Edits to a minibinder against a peptidase C39 domain-containing protein

The target was a bacterial peptidase C39 domain-containing protein.

Target sequence: MLKPVIQEEVSGCGIAAVACLLGKSYSEMKAIANQMGIYAEDEALWSETQYVRTLLASEGVQCSATEFEFTSWATLPDLALLAIKHHQQNDKNFWHWVVFTRVSEESYVLDSASYLPSNIRTDFEAMQPKWFIEVSLPEELLRNS

Starting binder: QSEESLLEEMEELAQEIKDEFRRLMRSGRLSSEDMSEFDAQIWYFDFEFFMFAFNDDVDPEEMQEFKEQMEEFLEYLRSQ

Modelled complex:
Amino acid sequence: MLKPVIQEEVSGCGIAAVACLLGKSYSEMKAIANQMGIYAEDEALWSETQYVRTLLASEGVQCSATEFEFTSWATLPDLALLAIKHHQQNDKNFWHWVVFTRVSEESYVLDSASYLPSNIRTDFEAMQPKWFIEVSLPEELLRNS
Amino acid sequence: QSEESLLEEMEELAQEIKDEFRRLMRSGRLSSEDMSEFDAQIWYFDFEFFMFAFNDDVDPEEMQEFKEQMEEFLEYLRSQ
């Protein structure tokens, strides 16, 4: 089972979600991201999806080239980055990244928000995902998660 | 009231809101609809506070109005 990573920056949910997928701490993933010129406080990245793909690729993890519209929890792939809490302000789109995983017919959302009483969520009706990116982990990461 | 003092008050309000939301979630009394709405509102407050804290040109009237929205939401959560 993947372990949730709690974001240590207000705008750090994408870094935290990738850290979760890669089995890294937030600070380890932040260091990697910053070396690549990806910073949580960079306002230009807040309405973009490419940087999470770039971070995954830095460790050889494959993901879908495009986003897919969310239709139902049942049809999600077994591992995905989900965009929840989508809203629009000043013609820009904003969202919160979380990780969806299904293992042996049990599904969880790993959510980095620091204020949650549990960062492993099953309250699916309270989350309204908008789109997702499918993620494929190599066997080594799956065995060590 | 200085910009620094106002931002400090808003940061404290944001923490109080998160603490109250955590209490409500642990109580098990929130419907899925309330949970979704409150979670999104807390995210919006964090995001807007971040925008105020990192902008060079801050309008004190807008900050005050935003702080009042945070205070109203905190009162609402406490009444639940």

Nothing was measured experimentally; all structures and binding effects were computational predictions.

Trial 1. K18->L in binder helix 1 was paired with F47->H in helix 2. The starting design, the first incumbent, had no reliable placement on the target, so neither old residue had assignable contacts. The predicted effect on binding was negative. The variant also lacked a reliable placement, leaving no structural explanation.

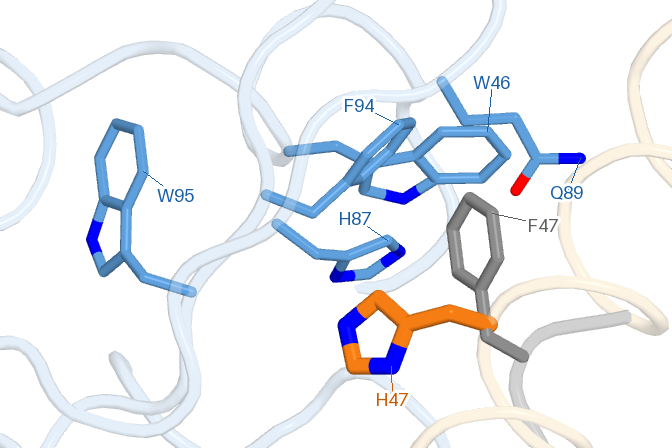
F47->H near target W46, H87 and F94, with the old side chain gray, the new one orange and target residues blue. These views use one predicted model apiece and draw its polar contacts as dashes; the discussion ignores those that don't recur across predictions.

Trial 2. I42->Y put an aromatic ring in helix 2, where the isoleucine's contacts were unknown. With this edit, the binder was predicted to hold the target more loosely. Its position remained uncertain, so the cause could not be traced.

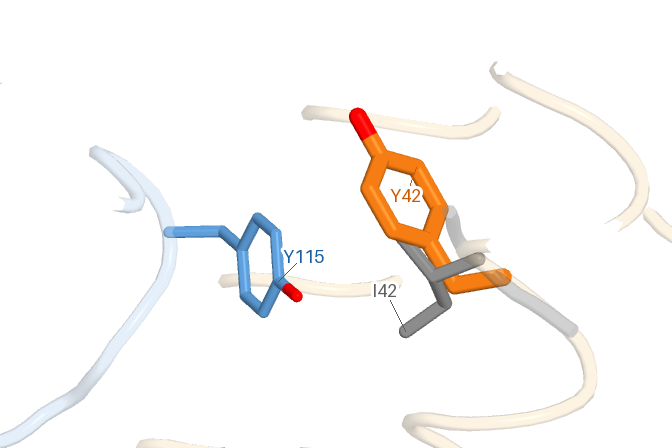
I42->Y near target Y115.

Trial 3. K18->I and W43->Y replaced two residues without established partners. The modelled bond with the target was about as strong as in the incumbent, which stayed. Binder I18 lay against target Y115, while binder Y43 met target K85, H87 and H96 and hydrogen-bonded to the W95 backbone. These contacts brought no clear gain.

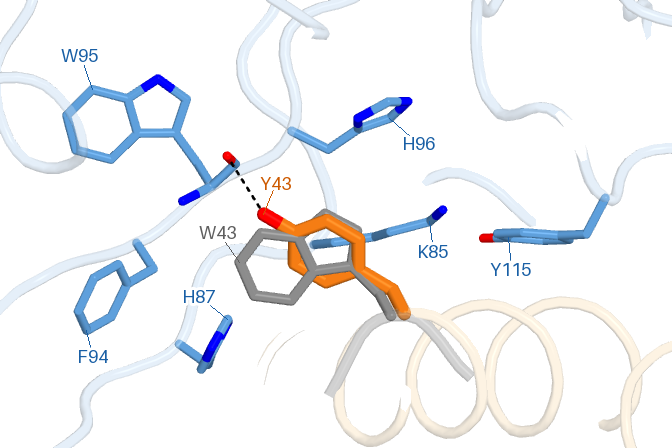
W43->Y among target K85, H87, W95 and H96.

Trial 4. F54->K exchanged a helix 2 phenylalanine, its contacts also unknown, for a positive side chain. It seemed that the edit left predicted affinity far higher, and the variant became the incumbent. The binder now had a defined position, with K54 hydrogen-bonding to the backbone of target E41 and forming a salt bridge with target E43. A flexible cation probably suited this acidic patch better than a hydrophobic ring.

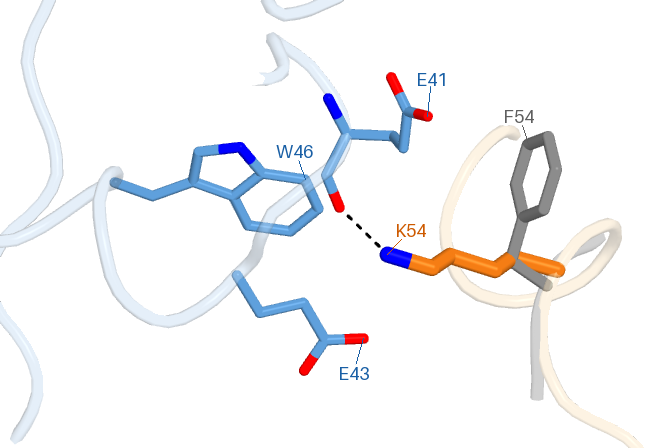
F54->K beside target E41, E43 and W46.

Trial 5. E48->R reversed the charge of a helix 2 residue that hydrogen-bonded to target Q89. The computed effect on binding was negative, and the edit was dropped. Binder R48 found no stable partner, and the salt bridge from binder K54 to target E43 disappeared. Arginine, a hydrogen-bond donor, probably could not replace the shorter acceptor facing Q89.

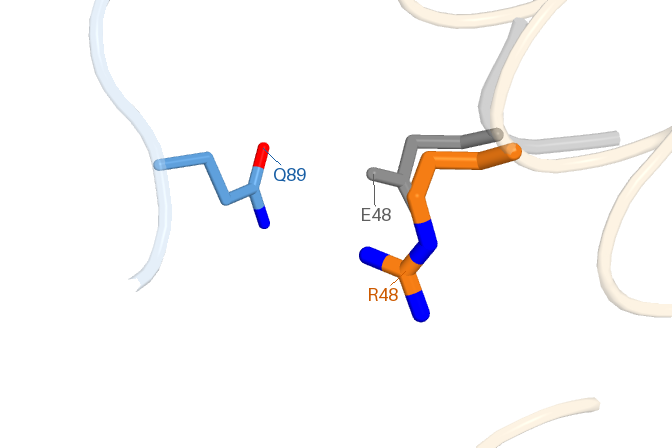
E48->R near target Q89.

Trial 6. S32->E and E48->Q were combined in helix 2. The serine had rested against target E125 and A126, and the glutamate had hydrogen-bonded to target Q89. The binder was then predicted to bind more loosely, so the incumbent stood. Binder Q48 kept the hydrogen bond, but E32 sat against target D123 and E125, and binder M25 and M35 lost their contacts with target L116 and A126, respectively. Repulsion from E125 was a plausible cause, though neither edit was isolated.

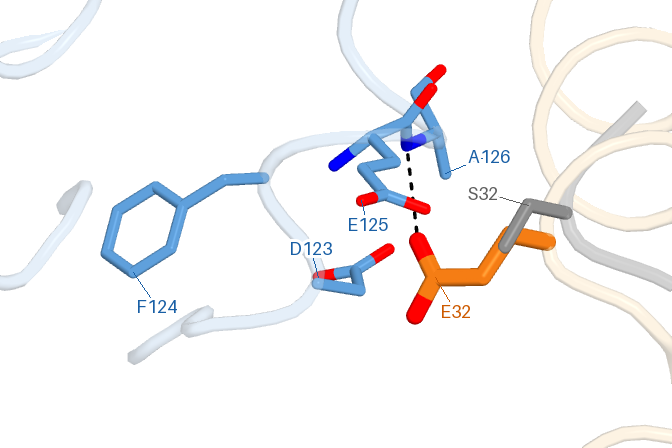
S32->E beside target D123, E125 and A126.

Trial 7. I42->A and W43->F shrank neighboring binder residues. I42 had touched target Y115, and W43 had nestled among target K85, H87 and F94 through H96. The predicted bond was about as strong as in the incumbent, which was retained. Binder A42 had no lasting contact, whereas F43 kept all the tryptophan's partners except F94. A smaller ring apparently sufficed here, and the isoleucine's contact seemed dispensable in this pairing.

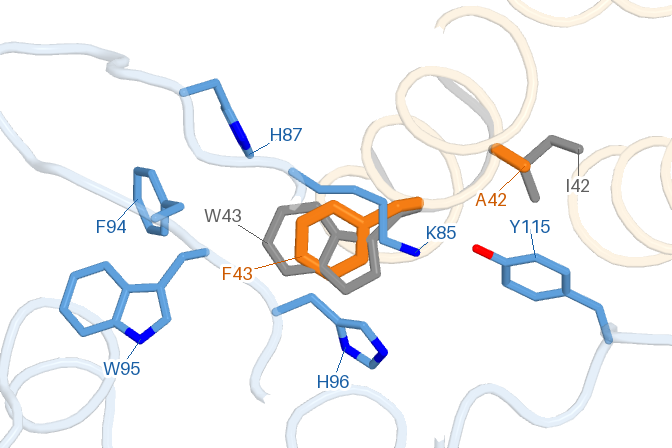
W43->F and I42->A near target K85, H87, W95, H96 and Y115.

Trial 8. R22->L in helix 1 accompanied A40->P in helix 2. The arginine had leaned on target Y115 and hydrogen-bonded to its backbone; the alanine had touched target K85. The pair appeared to leave predicted affinity lower and was discarded. Binder L22 met target P117 instead, P40 still touched K85, and binder S32 lost target E125 and A126 amid other shifts. Either the missing hydrogen bond or a proline distorting the helix could have been responsible.

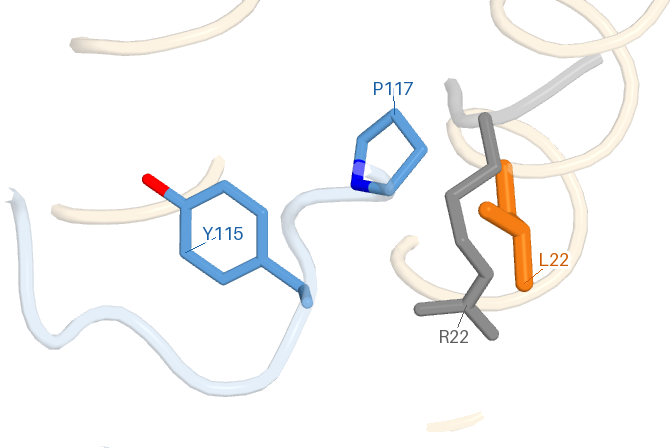
R22->L near target Y115 and P117.

Trial 9. D39->E and K54->R preserved both charges. Binder D39, in helix 2, had formed salt bridges with target K85 and R121 and hydrogen bonds with Y115, despite lying near acidic D111. Binder K54 had engaged target E41 and E43. The predicted effect on binding was neutral, and the incumbent stayed. Binder E39 retained the salt bridges and side-chain hydrogen bonding to Y115, while R54 only grazed E41. Charge may have mattered more than exact geometry at both sites.

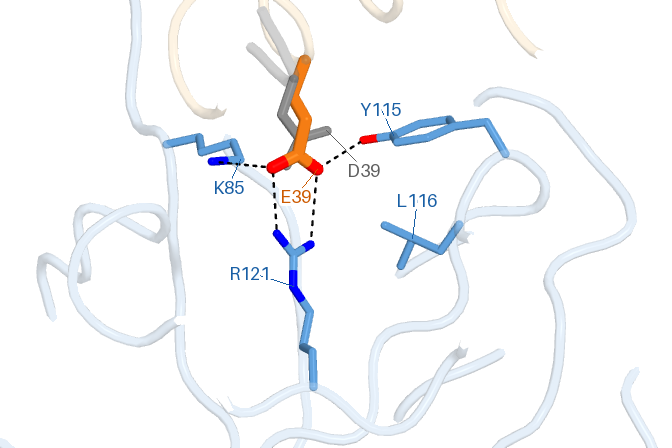
D39->E among target K85, Y115 and R121.

Trial 10. S36->A and M51->L both lay in helix 2. The serine had touched target A126 and hydrogen-bonded to its backbone; the methionine had contacted target E43 and W46. With both edits, the modelled binder held the target more loosely, and neither was kept. Binder A36 still touched A126 without the hydrogen bond, and L51 reached only W46. The lost hydroxyl or leucine's branched shape might each have cost something.

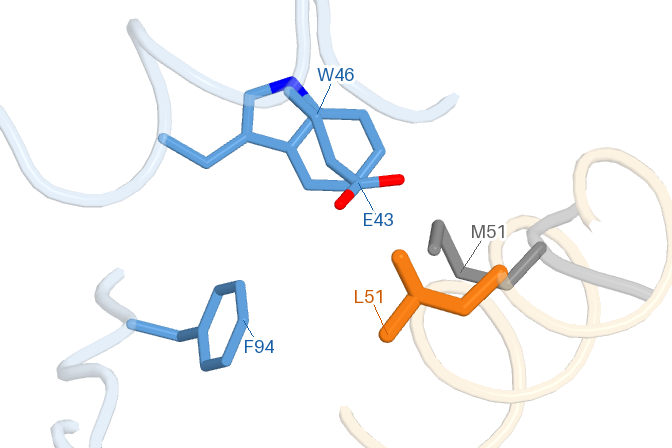
M51->L near target E43, W46 and F94.

Trial 11. D39->Y replaced the binder aspartate that bridged target K85 and R121 and hydrogen-bonded to Y115. The predicted bond was far weaker than in the incumbent, and the edit was rejected. The binder no longer settled into a dependable position. A bulky, neutral ring presumably could not satisfy the two positive side chains.

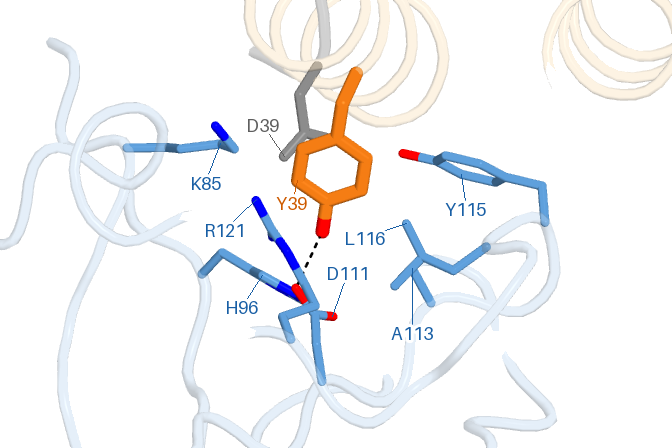
D39->Y among target K85, D111, Y115 and R121.

Trial 12. D39->L put a nonpolar residue of roughly aspartate's shape at the same site between target K85, Y115 and R121. It seemed to leave computed affinity far lower, and the incumbent remained. Placement again became unreliable. Together with the tolerated glutamate, this pointed to loss of the carboxylate, more than added bulk, as the problem.

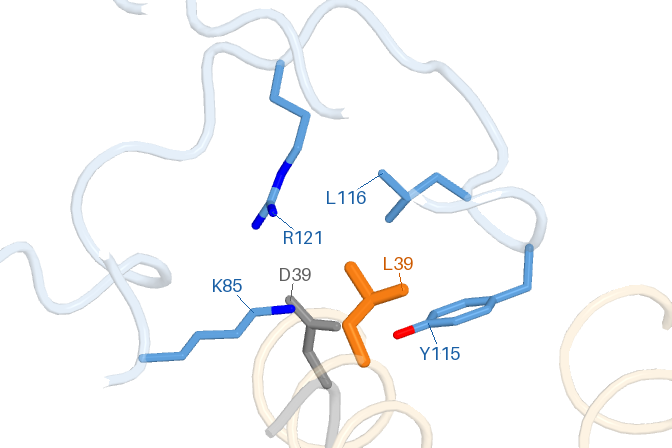
D39->L among target K85, Y115 and R121.

Trial 13. F21->W in helix 1 and D46->E in helix 2 enlarged two binder residues. F21 had rested on target Y115, and D46 had brushed target V10 and Y115. The predicted effect on binding was strongly negative, so both were dropped. No trustworthy complex emerged. Crowding around Y115 was conceivable, but there were no contacts to confirm it or separate the edits.

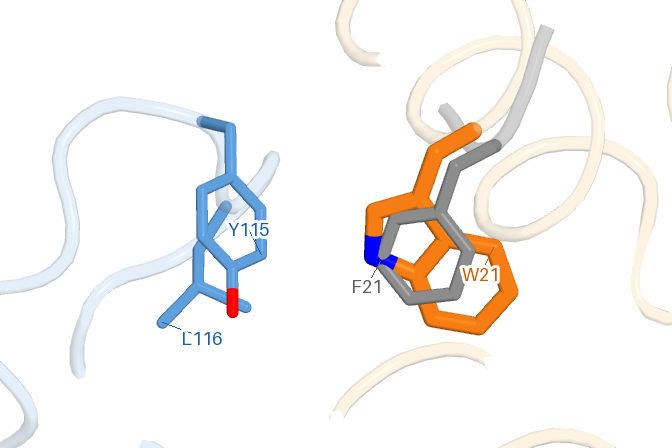
F21->W near target Y115 and L116.

Trial 14. S32->P and M35->D altered binder residues that both touched target A126, with S32 also meeting E125. The binder was then predicted to bind much more loosely, and the incumbent stood. Binder P32 made only glancing contact with that pair, and D35 kept A126 but lay close to negatively charged target D123. Repulsion was a likely contributor, and proline may also have disturbed the helix.

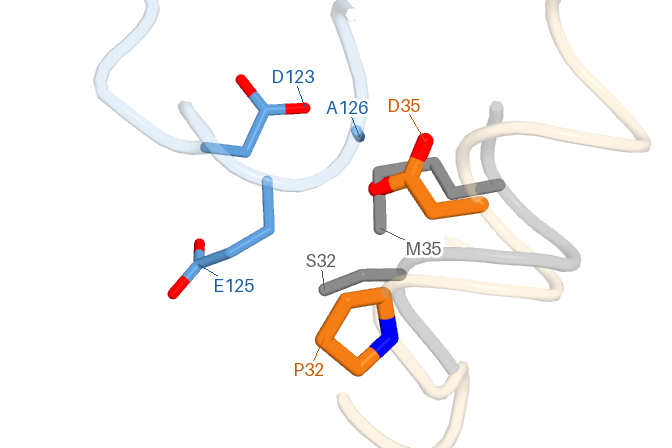
M35->D and S32->P near target D123, E125 and A126.

Trial 15. M35->F and F47->E changed helix 2, where the methionine had touched target A126 and the phenylalanine target W46 and F94. The predicted bond was stronger than in the incumbent, and both edits were carried forward. Binder F35 lay against target L116 and R121. Binder E47 retained both aromatic partners and added a hydrogen bond to target H87. Elsewhere, binder W43, D46 and F50 gained contacts, while R22, M25 and S32 lost some. Broader packing at 35, the new polar bond at 47, or both could have explained the gain.

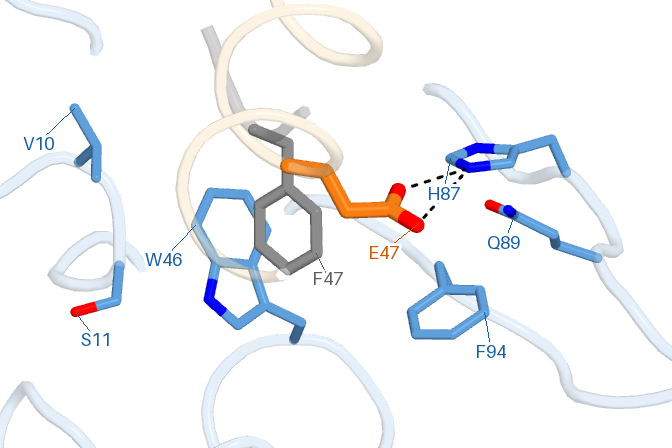
F47->E among target W46, H87 and F94.

Trial 16. W43->Y was paired with E48->Q. Binder W43 had contacted target C13, W46, K85, W95 and H96, and binder E48 had hydrogen-bonded to target Q89. The pair appeared to leave predicted affinity higher, and the variant became the incumbent. Binder Y43 traded C13 for H87 and hydrogen-bonded to the target W95 backbone, while Q48 kept its bond to Q89. Binder R22 and M25 regained contacts at target Y115 and L116, although F35 lost L116 and S36 lost its bond to the A126 backbone. The tyrosine hydroxyl plausibly helped, but both edits had appeared in earlier pairs without a gain, so neither could take sole credit.

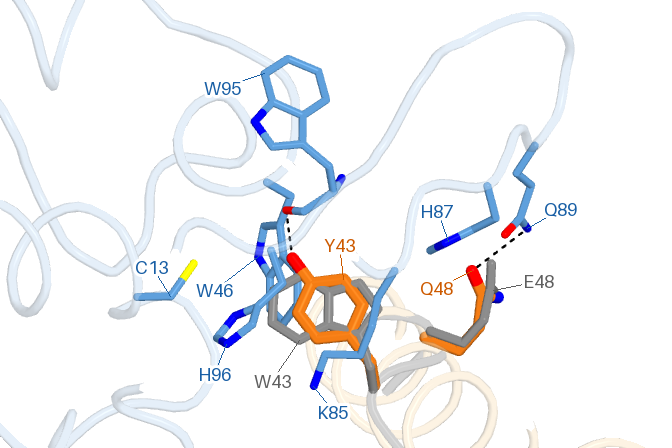
W43->Y and E48->Q near target W46, H87, Q89 and W95.

Trial 17. D39->L was applied to the new incumbent, whose aspartate still engaged target K85, R121 and Y115. The computed effect on binding was strongly negative, and the edit was discarded. The binder lost its defined placement, suggesting that the gains elsewhere could not substitute for this acidic anchor.

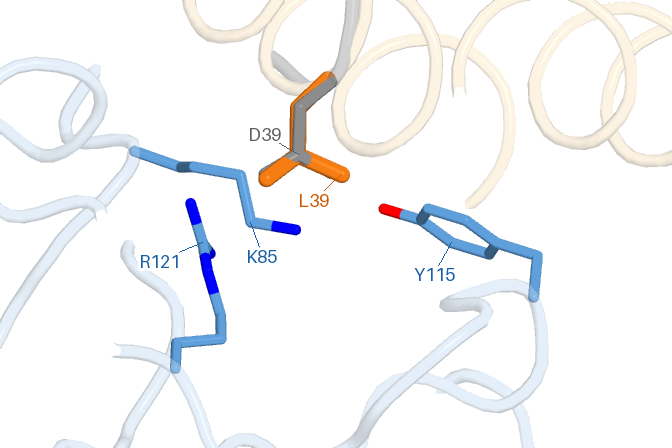
D39->L near target K85, Y115 and R121, with the variant overlaid on the earlier design's pose.

Trial 18. K18->H and M51->L replaced binder residues that touched target Y115 and E43, respectively. With these edits, the binder was predicted to bind much more loosely, and the incumbent stayed. Binder H18 still met Y115, and L51 kept E43 and added target F94. Binder S36 regained its backbone bond to target A126, but M25 lost target Y115 and L116, and S32 lost E125. These modest shifts did not clearly explain so large a drop.

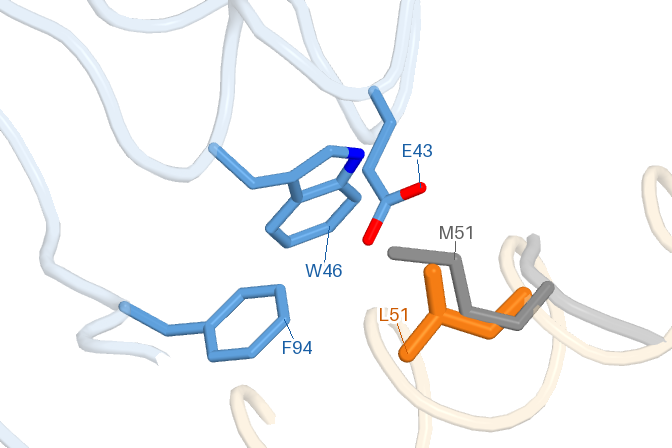
M51->L near target E43, W46 and F94.

Trial 19. K18->A and R22->L removed two positive helix 1 side chains that lay against target Y115, with R22 also hydrogen-bonding to its backbone. The modelled bond was far weaker than in the incumbent, and the pair was rejected. The variant could not be reliably placed. Helix 1 had probably lost its hold on the Y115 loop, though the edits' separate shares were unknown.

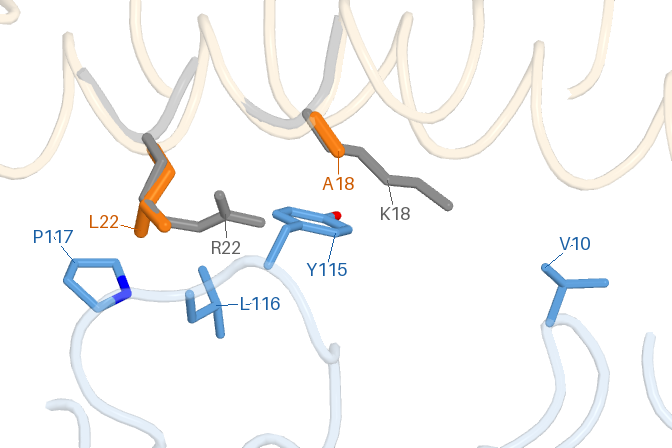
R22->L and K18->A near target Y115, L116 and P117, with the variant overlaid on the earlier design's pose.

The best design came from trial 16 and carried M35->F, W43->Y, F47->E, E48->Q and F54->K. It had a confidently modelled interface and was predicted to bind far better than the start.

Final binder: QSEESLLEEMEELAQEIKDEFRRLMRSGRLSSEDFSEFDAQIYYFDEQFFMFAKNDDVDPEEMQEFKEQMEEFLEYLRSQ

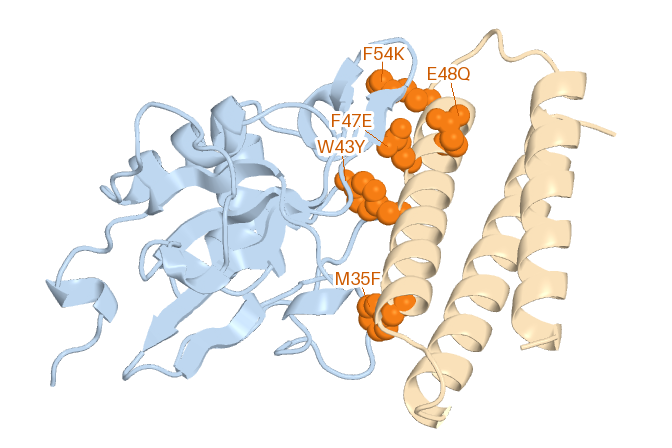
The whole final complex, with the target pale blue, the binder pale orange and side chains that differ from the start as orange spheres.

The predictions most clearly favored an acid at binder position 39, between target K85 and R121, and a positive residue at 54, beside target E41 and E43. They also favored an aromatic at 43, with tyrosine able to bond to the target W95 backbone, and a hydrogen-bond acceptor at 48 facing target Q89. Phenylalanine at 35, against target R121 and A126, and glutamate at 47, bonding to target H87, were favored as a pair.

Binder K18, F21, R22 and M25 covered the target's Y115 loop, while F50 and M51 lay against the region around target E43. The predictions disfavored tyrosine or leucine at 39 and arginine at 48. On the weaker evidence of paired edits, they also argued against acids at 32 or 35 near target D123 and E125, prolines in helix 2, leucine at 22 or 51, and enlarging 21 and 46 together.